# Substitutions in an antibody Fv against a Stachybotrys Ecp2 domain protein

The target was an Ecp2 effector domain-containing protein from Stachybotrys, possibly just one domain of it.

Target sequence: MRVSGLLAIVPLIAGVQSQGVGVGVKFEVSTNLEDCNAARPFVGWAGWYDDVDECNQLLDPVPNPRYGNAARATLVNPGWAVELFSELNCWGDSIYLDTPYACEATASGAVLHSWRLVRT

Starting Fv: VH: QVQLQQSGPEVVKPGASVKMSCKASGYTFTGLSMHWVRQKPGQGLDWIGYIKPKDGYTDYDEKFKGKATLTSDTSTSTAYMELSSLRSEDTAVYYCARVDKRRKKSGAFAYWGQGTLVTVSS VL: DIVMTQSPDSLAVSLGERVTMNCKSSQSLLRPHHGKNALAWYQQKPGQSPKLLIYWASTRDSGVPDRFSGSGSGTDFTLTISSVQAEDVAVYYCQQSYSKPTFGGGTKLEIK

Computed backbone of the complex, before any changes:
Amino acid sequence: MRVSGLLAIVPLIAGVQSQGVGVGVKFEVSTNLEDCNAARPFVGWAGWYDDVDECNQLLDPVPNPRYGNAARATLVNPGWAVELFSELNCWGDSIYLDTPYACEATASGAVLHSWRLVRT
Amino acid sequence: QVQLQQSGPEVVKPGASVKMSCKASGYTFTGLSMHWVRQKPGQGLDWIGYIKPKDGYTDYDEKFKGKATLTSDTSTSTAYMELSSLRSEDTAVYYCARVDKRRKKSGAFAYWGQGTLVTVSS
Amino acid sequence: DIVMTQSPDSLAVSLGERVTMNCKSSQSLLRPHHGKNALAWYQQKPGQSPKLLIYWASTRDSGVPDRFSGSGSGTDFTLTISSVQAEDVAVYYCQQSYSKPTFGGGTKLEIK
């Protein structure tokens, strides 16, 4: 099943390697830049090629919503990037992930609410 | 070629509801959002809201929350807007519009329906 | 909400004249990583739907005559028609897509 947004819950116990096929970028969201730099994310996502330019809302499960203003990519296929936005619907101020393990945070500290996979 | 075909004009009394349609052809309906825009007679353009057909997600401008309801039917490639509790100031042309895949990053509306005129007369 | 302000409200020009109309936004529309502004221009002829002319502030949509050009950056944008033709009689709208879409009030172009 391909579900953009819930990578951290994917039950892949066997050595199935299909996760890298069709994926442009994998990334993680952290509460802030400090947590990002310390590799302490609270959620991860994958951007699939077929979903390029499609806006995804960062909607956590209701009981324990987590929010953060920082993110880093953990996989970047050449020619791809992820753009994360401070508003829903891929609106507002944004950060751009095109380099693995390089943390980015919103300049204002604004919480990230949406994202999309883009071609560079 | 992408086409957005809207339902015909409606004349209704105050307090009524109307449901209009926007049928898409020439592209993958579920691939991109469908937006709705109002134009009152002799006036400019107001963004109403949008729907993502893939998962049914909707969002609305504040002044249309409670007034407009957006739905879609992926089996017929049709988006719908229902307007409730109509008043004379709701008389307007209502457009559906969407971005083109080639220009998606811009957020510009490359395709527009012909508009549905709703007239609310007492 | 990002407020879009167009000027002038209307223009009347002779055929073949150069026309400039302005659009201002209440905040910057620049997307830094794209190096482009989230600003579009539309033409709406009498009795018709809006038609996209310009996106990313300066990129002409396919099929749009090259007499139409867009320029500007940040908060100040301009649509220029280098030599007005009779078929250019319309209202022109700017629209931002940096945030929730909002439109300018329009500039009406007439031939005198």

Residues are numbered sequentially along each chain, not by an antibody scheme. The site on the target comprised loop residues Asp51, Asp53 to Cys55, Gln57 and Glu87 to Asp93, together with strand residues Glu83, Phe85, Ser94, Tyr96, Arg116 and Val118.

All structures and outcomes were computed, and no assay stood behind any of them. Each mutant was compared with its parent, the best design up to that point.

## Serine in place of VH Lys104

The predicted effect of serine in place of VH Lys104 on binding was neutral. This CDR-H3 lysine had packed against target Asp53 and hydrogen-bonded to its backbone, whereas the short serine only grazed target Asp53 and Arg116. The lysine's contacts appeared dispensable, and the starting design remained the parent.

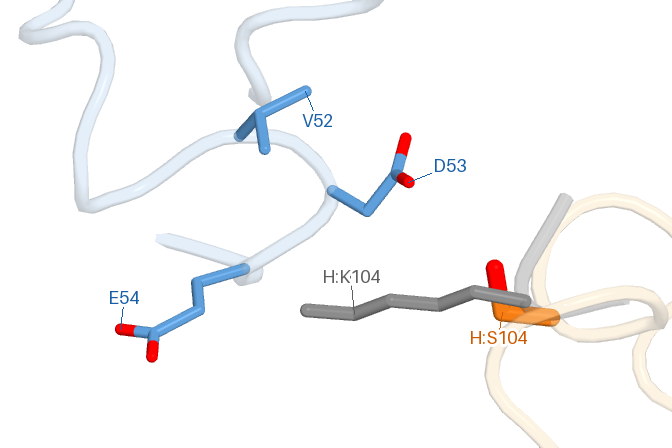
Serine in place of VH Lys104 near target Asp53 and Glu54, with the old side chain gray, the new one orange and target residues blue. Throughout, dashed lines are the polar contacts of just the one model drawn; the discussion ignores those that don't recur across predictions.

## Glutamine in place of VH Tyr57, tyrosine in place of VL Lys100

The mutant with glutamine at VH 57 and tyrosine at VL 100 was predicted to bind about as well as the parent. In CDR-H2, glutamine kept little of the tyrosine's packing against target Gln57. In CDR-L3, the new tyrosine lay against target Trp91, as the lysine had. VH His35 and Tyr50 gained packing on Trp91, while VH Tyr50 and Asp59 lost their hydrogen bonds to target Asn89. Gains and losses may have cancelled, and neither substitution was kept.

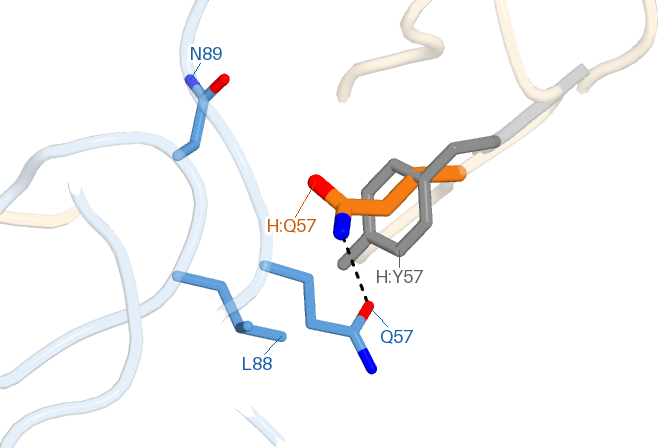
Glutamine in place of VH Tyr57, with target Gln57, Leu88 and Asn89.

## Alanine in place of VH Lys104, glutamate in place of VL Asp61

Alanine at VH 104 with glutamate at VL 61 was likely neutral for binding, according to the prediction. Alanine still touched target Asp53 but lost the backbone hydrogen bond. VL 61, in CDR-L2, made no lasting contact with either side chain, and VL His34 gained packing on target Glu83. Again VH 104 seemed not to need a positive charge. The parent was unchanged.

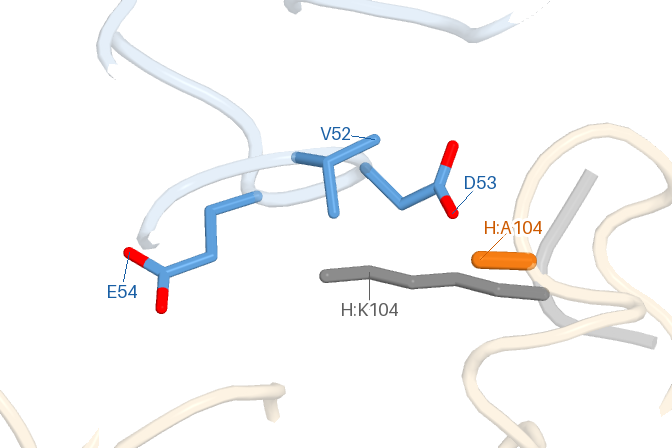
Alanine in place of VH Lys104, with target Val52, Asp53 and Glu54.

## Phenylalanine in place of VH Lys54

Phenylalanine in place of VH Lys54 made the predicted interaction much weaker. The CDR-H2 lysine had formed salt bridges with target Asp51 and Glu54, and without it the Fv could not be placed reliably. An uncharged ring cannot pair with carboxylates, so the loss probably removed an electrostatic anchor. Lysine was retained.

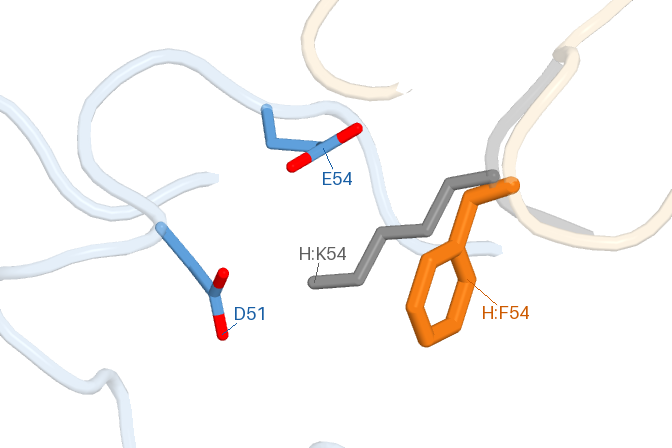
Phenylalanine in place of VH Lys54, laid onto the parent's pose beside target Asp51 and Glu54.

## Tyrosine in place of VL Arg31, asparagine in place of VL Ser99

Set against the parent, the mutant with tyrosine at VL 31 and asparagine at VL 99 had far inferior computed binding. Arg31, in CDR-L1, had rested on target Phe85 and hydrogen-bonded to the backbone of target Gly92. Ser99, in CDR-L3, had hydrogen-bonded to target Glu87. The mutant gave no dependable binding geometry. Either substitution could have disturbed this polar network, and both were dropped.

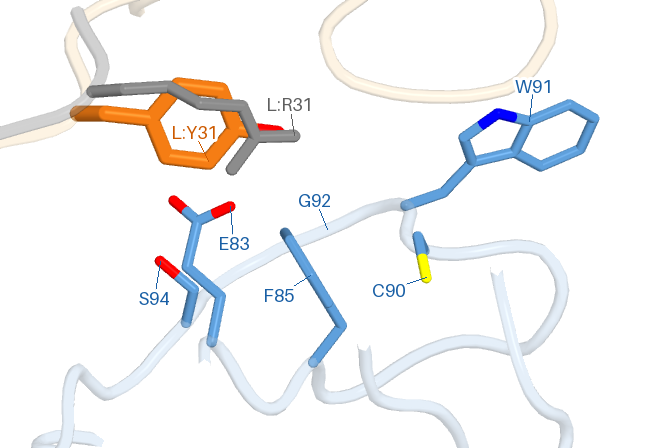
Tyrosine in place of VL Arg31, with target residues including Glu83, Phe85 and Gly92.

## Arginine in place of VH Tyr57, leucine in place of VH Lys104

The form with arginine at VH 57 and leucine at VH 104 was predicted to grip the target about as tightly as the parent. Arginine added a hydrogen bond to target Gln57 and reached target Pro61, while leucine kept only the packing on target Asp53. VH His35 and Tyr50 gained contact with target Trp91, and VL His34 with target Glu83, but VH Tyr50 and Asp59 again lost their bonds to target Asn89. This looked like another even trade, and the parent stayed.

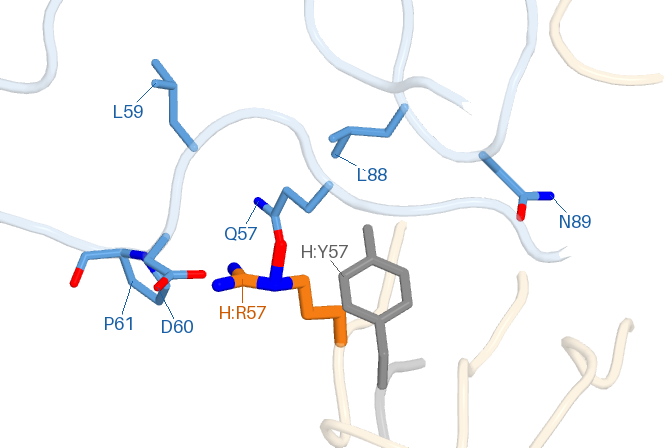
Arginine in place of VH Tyr57, with target residues including Gln57, Pro61 and Asn89.

## Phenylalanine in place of VL Lys100

The predicted effect of phenylalanine in place of VL Lys100 was strongly negative. The lysine had packed against target Trp91, and the mutant could not be docked with any certainty. Ring bulk alone was a poor explanation, since tyrosine had been tolerated here alongside glutamine at VH 57. The position may need a polar tip, but the contacts did not settle this. Lysine stayed.

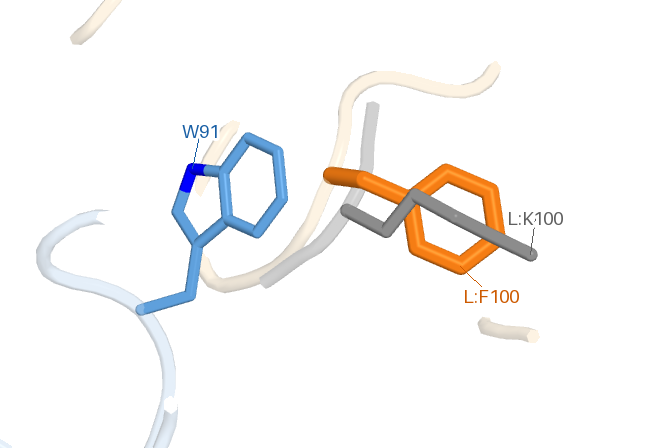
Phenylalanine in place of VL Lys100, with target Trp91.

## Phenylalanine in place of VH Tyr50

The mutant with phenylalanine in place of VH Tyr50 was predicted to bind better. Removing the hydroxyl from this CDR-H2 ring cost the hydrogen bond to target Asn89, but the ring still packed there and now also met target Trp91. A less polar ring may have settled more comfortably beside the indole. This mutant became the parent.

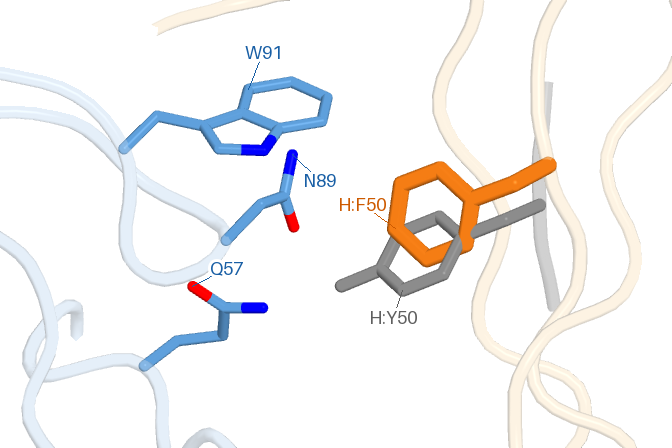
Phenylalanine in place of VH Tyr50, with target Gln57, Asn89 and Trp91.

## Leucine in place of VH Lys105

Leucine in place of VH Lys105 was computed to be roughly neutral for binding. In this parent the CDR-H3 lysine had no persistent contact, whereas leucine packed against target Asp53, Arg116 and Val118. VL His34 gained packing on target Glu83, and VL Tyr98 lost packing on target Asp93. The added contacts brought no clear benefit, and leucine was not adopted here.

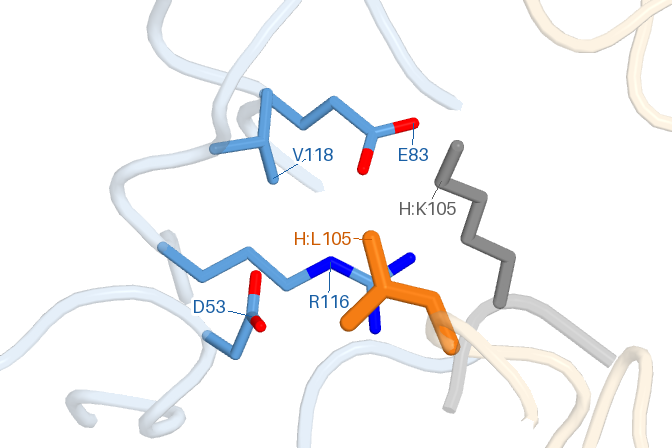
Leucine in place of VH Lys105, with target Asp53, Arg116 and Val118.

## Tryptophan in place of VH Tyr57, tyrosine in place of VL His34

Tryptophan at VH 57 with tyrosine at VL 34 made the predicted interaction stronger. Tryptophan preserved the parent's packing on target Gln57 and hydrogen bond to target Asn89, and extended to target Leu59. In CDR-L1, tyrosine kept the histidine's hydrogen bond to target Glu83 and also packed against it. VH Lys105 regained contact with target Val118. Larger rings plausibly covered more surface without sacrificing polar bonds, though their separate contributions were unknown. Both were carried forward.

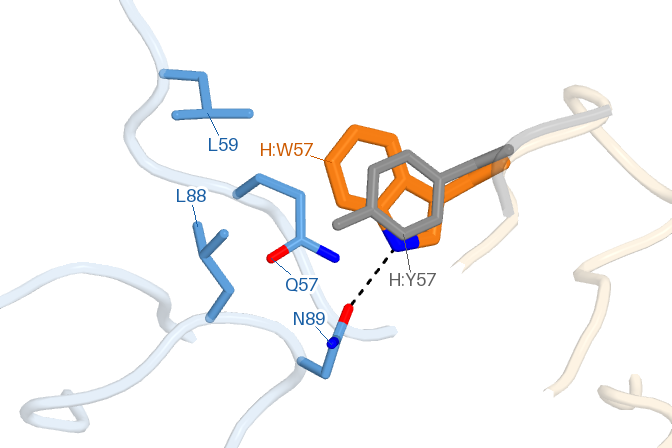
Tryptophan in place of VH Tyr57, with target Gln57, Leu59, Leu88 and Asn89.

## Threonine in place of VL Ser97 and VL Tyr98

With threonine at both VL 97 and VL 98, modelled binding was inferior to the parent's. Position 97 only brushed target Trp91 before and after. Thr98 kept the main-chain hydrogen bond to target Gly92 but lost the tyrosine's packing on target Gly92 and Asp93 and its bond to Asp93. VH Lys104, VL Arg31 and VL Ser99 also lost contacts with target Asp53, Phe85 and Glu87, respectively. The missing ring was a plausible cause, though it was not tested alone. Both substitutions were discarded.

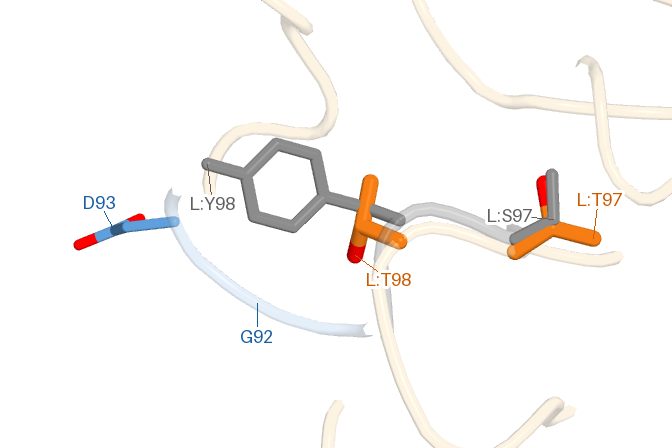
Threonine in place of VL Tyr98 and VL Ser97, with target Gly92 and Asp93.

## Glutamine in place of VH Trp57, threonine in place of VL Arg31

The form with glutamine at VH 57 and threonine at VL 31 was predicted to grip far less tightly. Glutamine still packed on target Gln57 but lost target Leu59 and Asn89. Threonine kept none of the arginine's hold on target Phe85 and Gly92, and VL Tyr98 let go of target Asp93. Glutamine had been tolerated in an earlier pairing, which cast suspicion on the loss of Arg31 without isolating it. The parent stood.

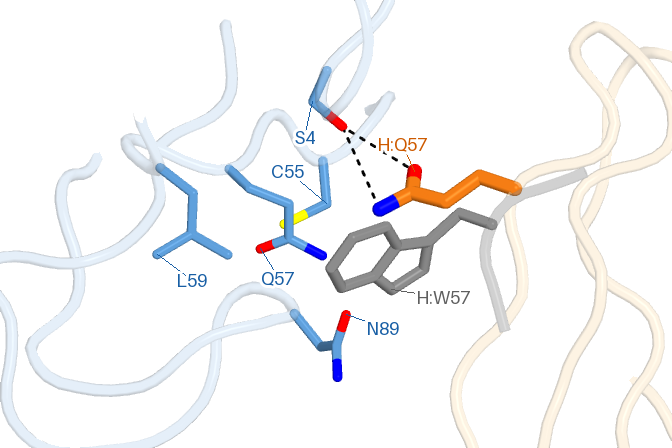
Glutamine in place of VH Trp57, with target residues including Gln57, Leu59 and Asn89.

## Aspartate in place of VH Ser33, leucine in place of VH Lys105

The predicted effect of aspartate at VH 33 with leucine at VH 105 was positive. Position 33, in CDR-H1, had no stable target contact before or after. Leucine gave up the lysine's hydrogen bond to the backbone of target Arg119, kept packing on target Val118 and added target Arg116. Because leucine alone had been neutral in an earlier parent, the gain could have come from the aspartate, the pairing or the changed background. The contacts did not say which. Both substitutions entered the parent.

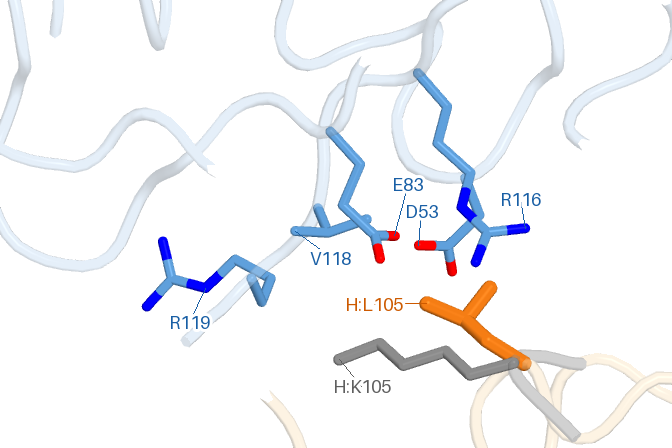
Leucine in place of VH Lys105, with target residues including Arg116, Val118 and Arg119.

## Isoleucine in place of VH Met34

The mutant with isoleucine in place of VH Met34 was predicted to bind about equally well. Neither hydrophobic side chain at this CDR-H1 position engaged the target. VH Lys52 lost its hydrogen bond to the backbone of target Cys55, apparently at little cost. Methionine was kept.

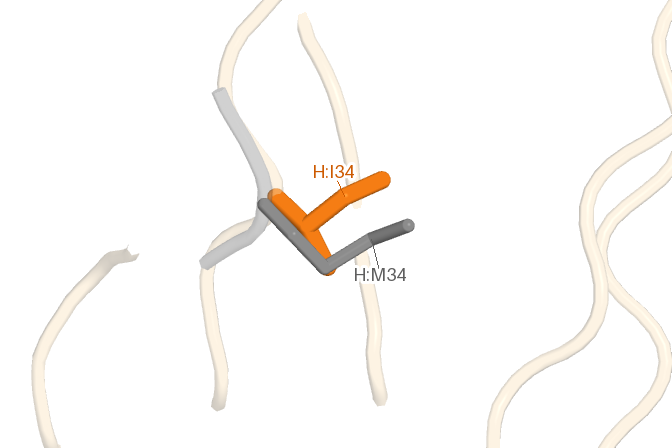
Isoleucine in place of VH Met34, with no target residue close enough to be drawn.

## Glutamate in place of VH Arg103

Glutamate in place of VH Arg103 was likely neutral for binding in the model. This CDR-H3 position made no sustained target contact with either residue, which probably explained why reversing its charge mattered so little. Arginine was kept.

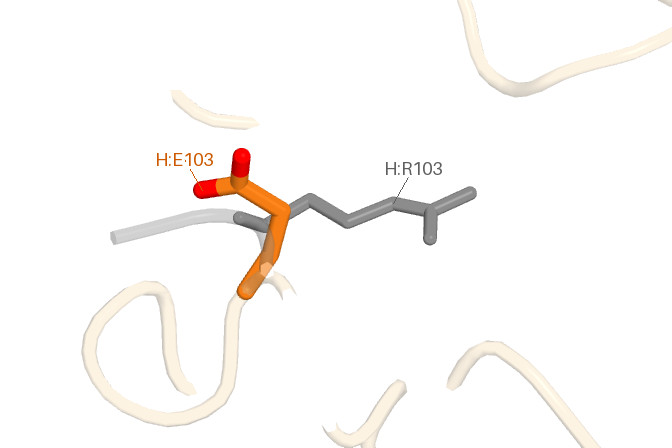
Glutamate in place of VH Arg103, with no target residue near enough to show.

## The final design

The best design carried VH Asp33, Phe50, Trp57 and Leu105, and VL Tyr34. Its interface was modelled with confidence, and its predicted binding was far better than that of the starting Fv.

Final Fv: VH: QVQLQQSGPEVVKPGASVKMSCKASGYTFTGLDMHWVRQKPGQGLDWIGFIKPKDGWTDYDEKFKGKATLTSDTSTSTAYMELSSLRSEDTAVYYCARVDKRRKLSGAFAYWGQGTLVTVSS VL: DIVMTQSPDSLAVSLGERVTMNCKSSQSLLRPHYGKNALAWYQQKPGQSPKLLIYWASTRDSGVPDRFSGSGSGTDFTLTISSVQAEDVAVYYCQQSYSKPTFGGGTKLEIK

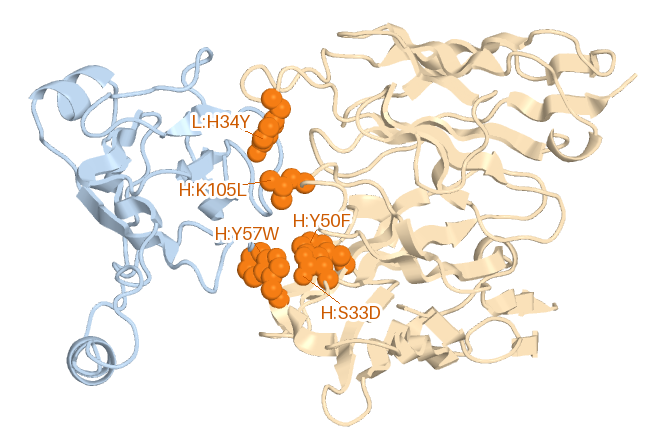
The final complex, with the target pale blue, the Fv pale orange and side chains that differ from the start as orange spheres.

## What this target wants from a binder

The predictions favored close packing around the target loop from Asn89 to Asp93. Target Trp91 was enclosed by VH Trp47 and Phe50 and VL Lys100 and Pro101, with phenylalanine preferred to tyrosine at VH 50. Target Asn89 took hydrogen bonds from VH Trp57 and Asp59. Large aromatics able to hydrogen-bond were favored as a pair at VH 57 and VL 34, the latter facing target Glu83.

The predictions also favored keeping a positive charge at VH 54, beside target Asp51. Mutant pairs supported, less directly, arginine at VL 31 against target Phe85 and Gly92, tyrosine at VL 98 over target Gly92 and Asp93, and serine at VL 99 toward target Glu87. Leucine at VH 105 fitted against target Arg116 and Val118, but helped only in a mutant that also had VH Asp33.

VH 34, 103 and 104 tolerated the substitutions tried without gain. The changes to avoid, on these predictions, were phenylalanine at VH 54 or VL 100 and the combinations that removed VL Arg31 or Tyr98.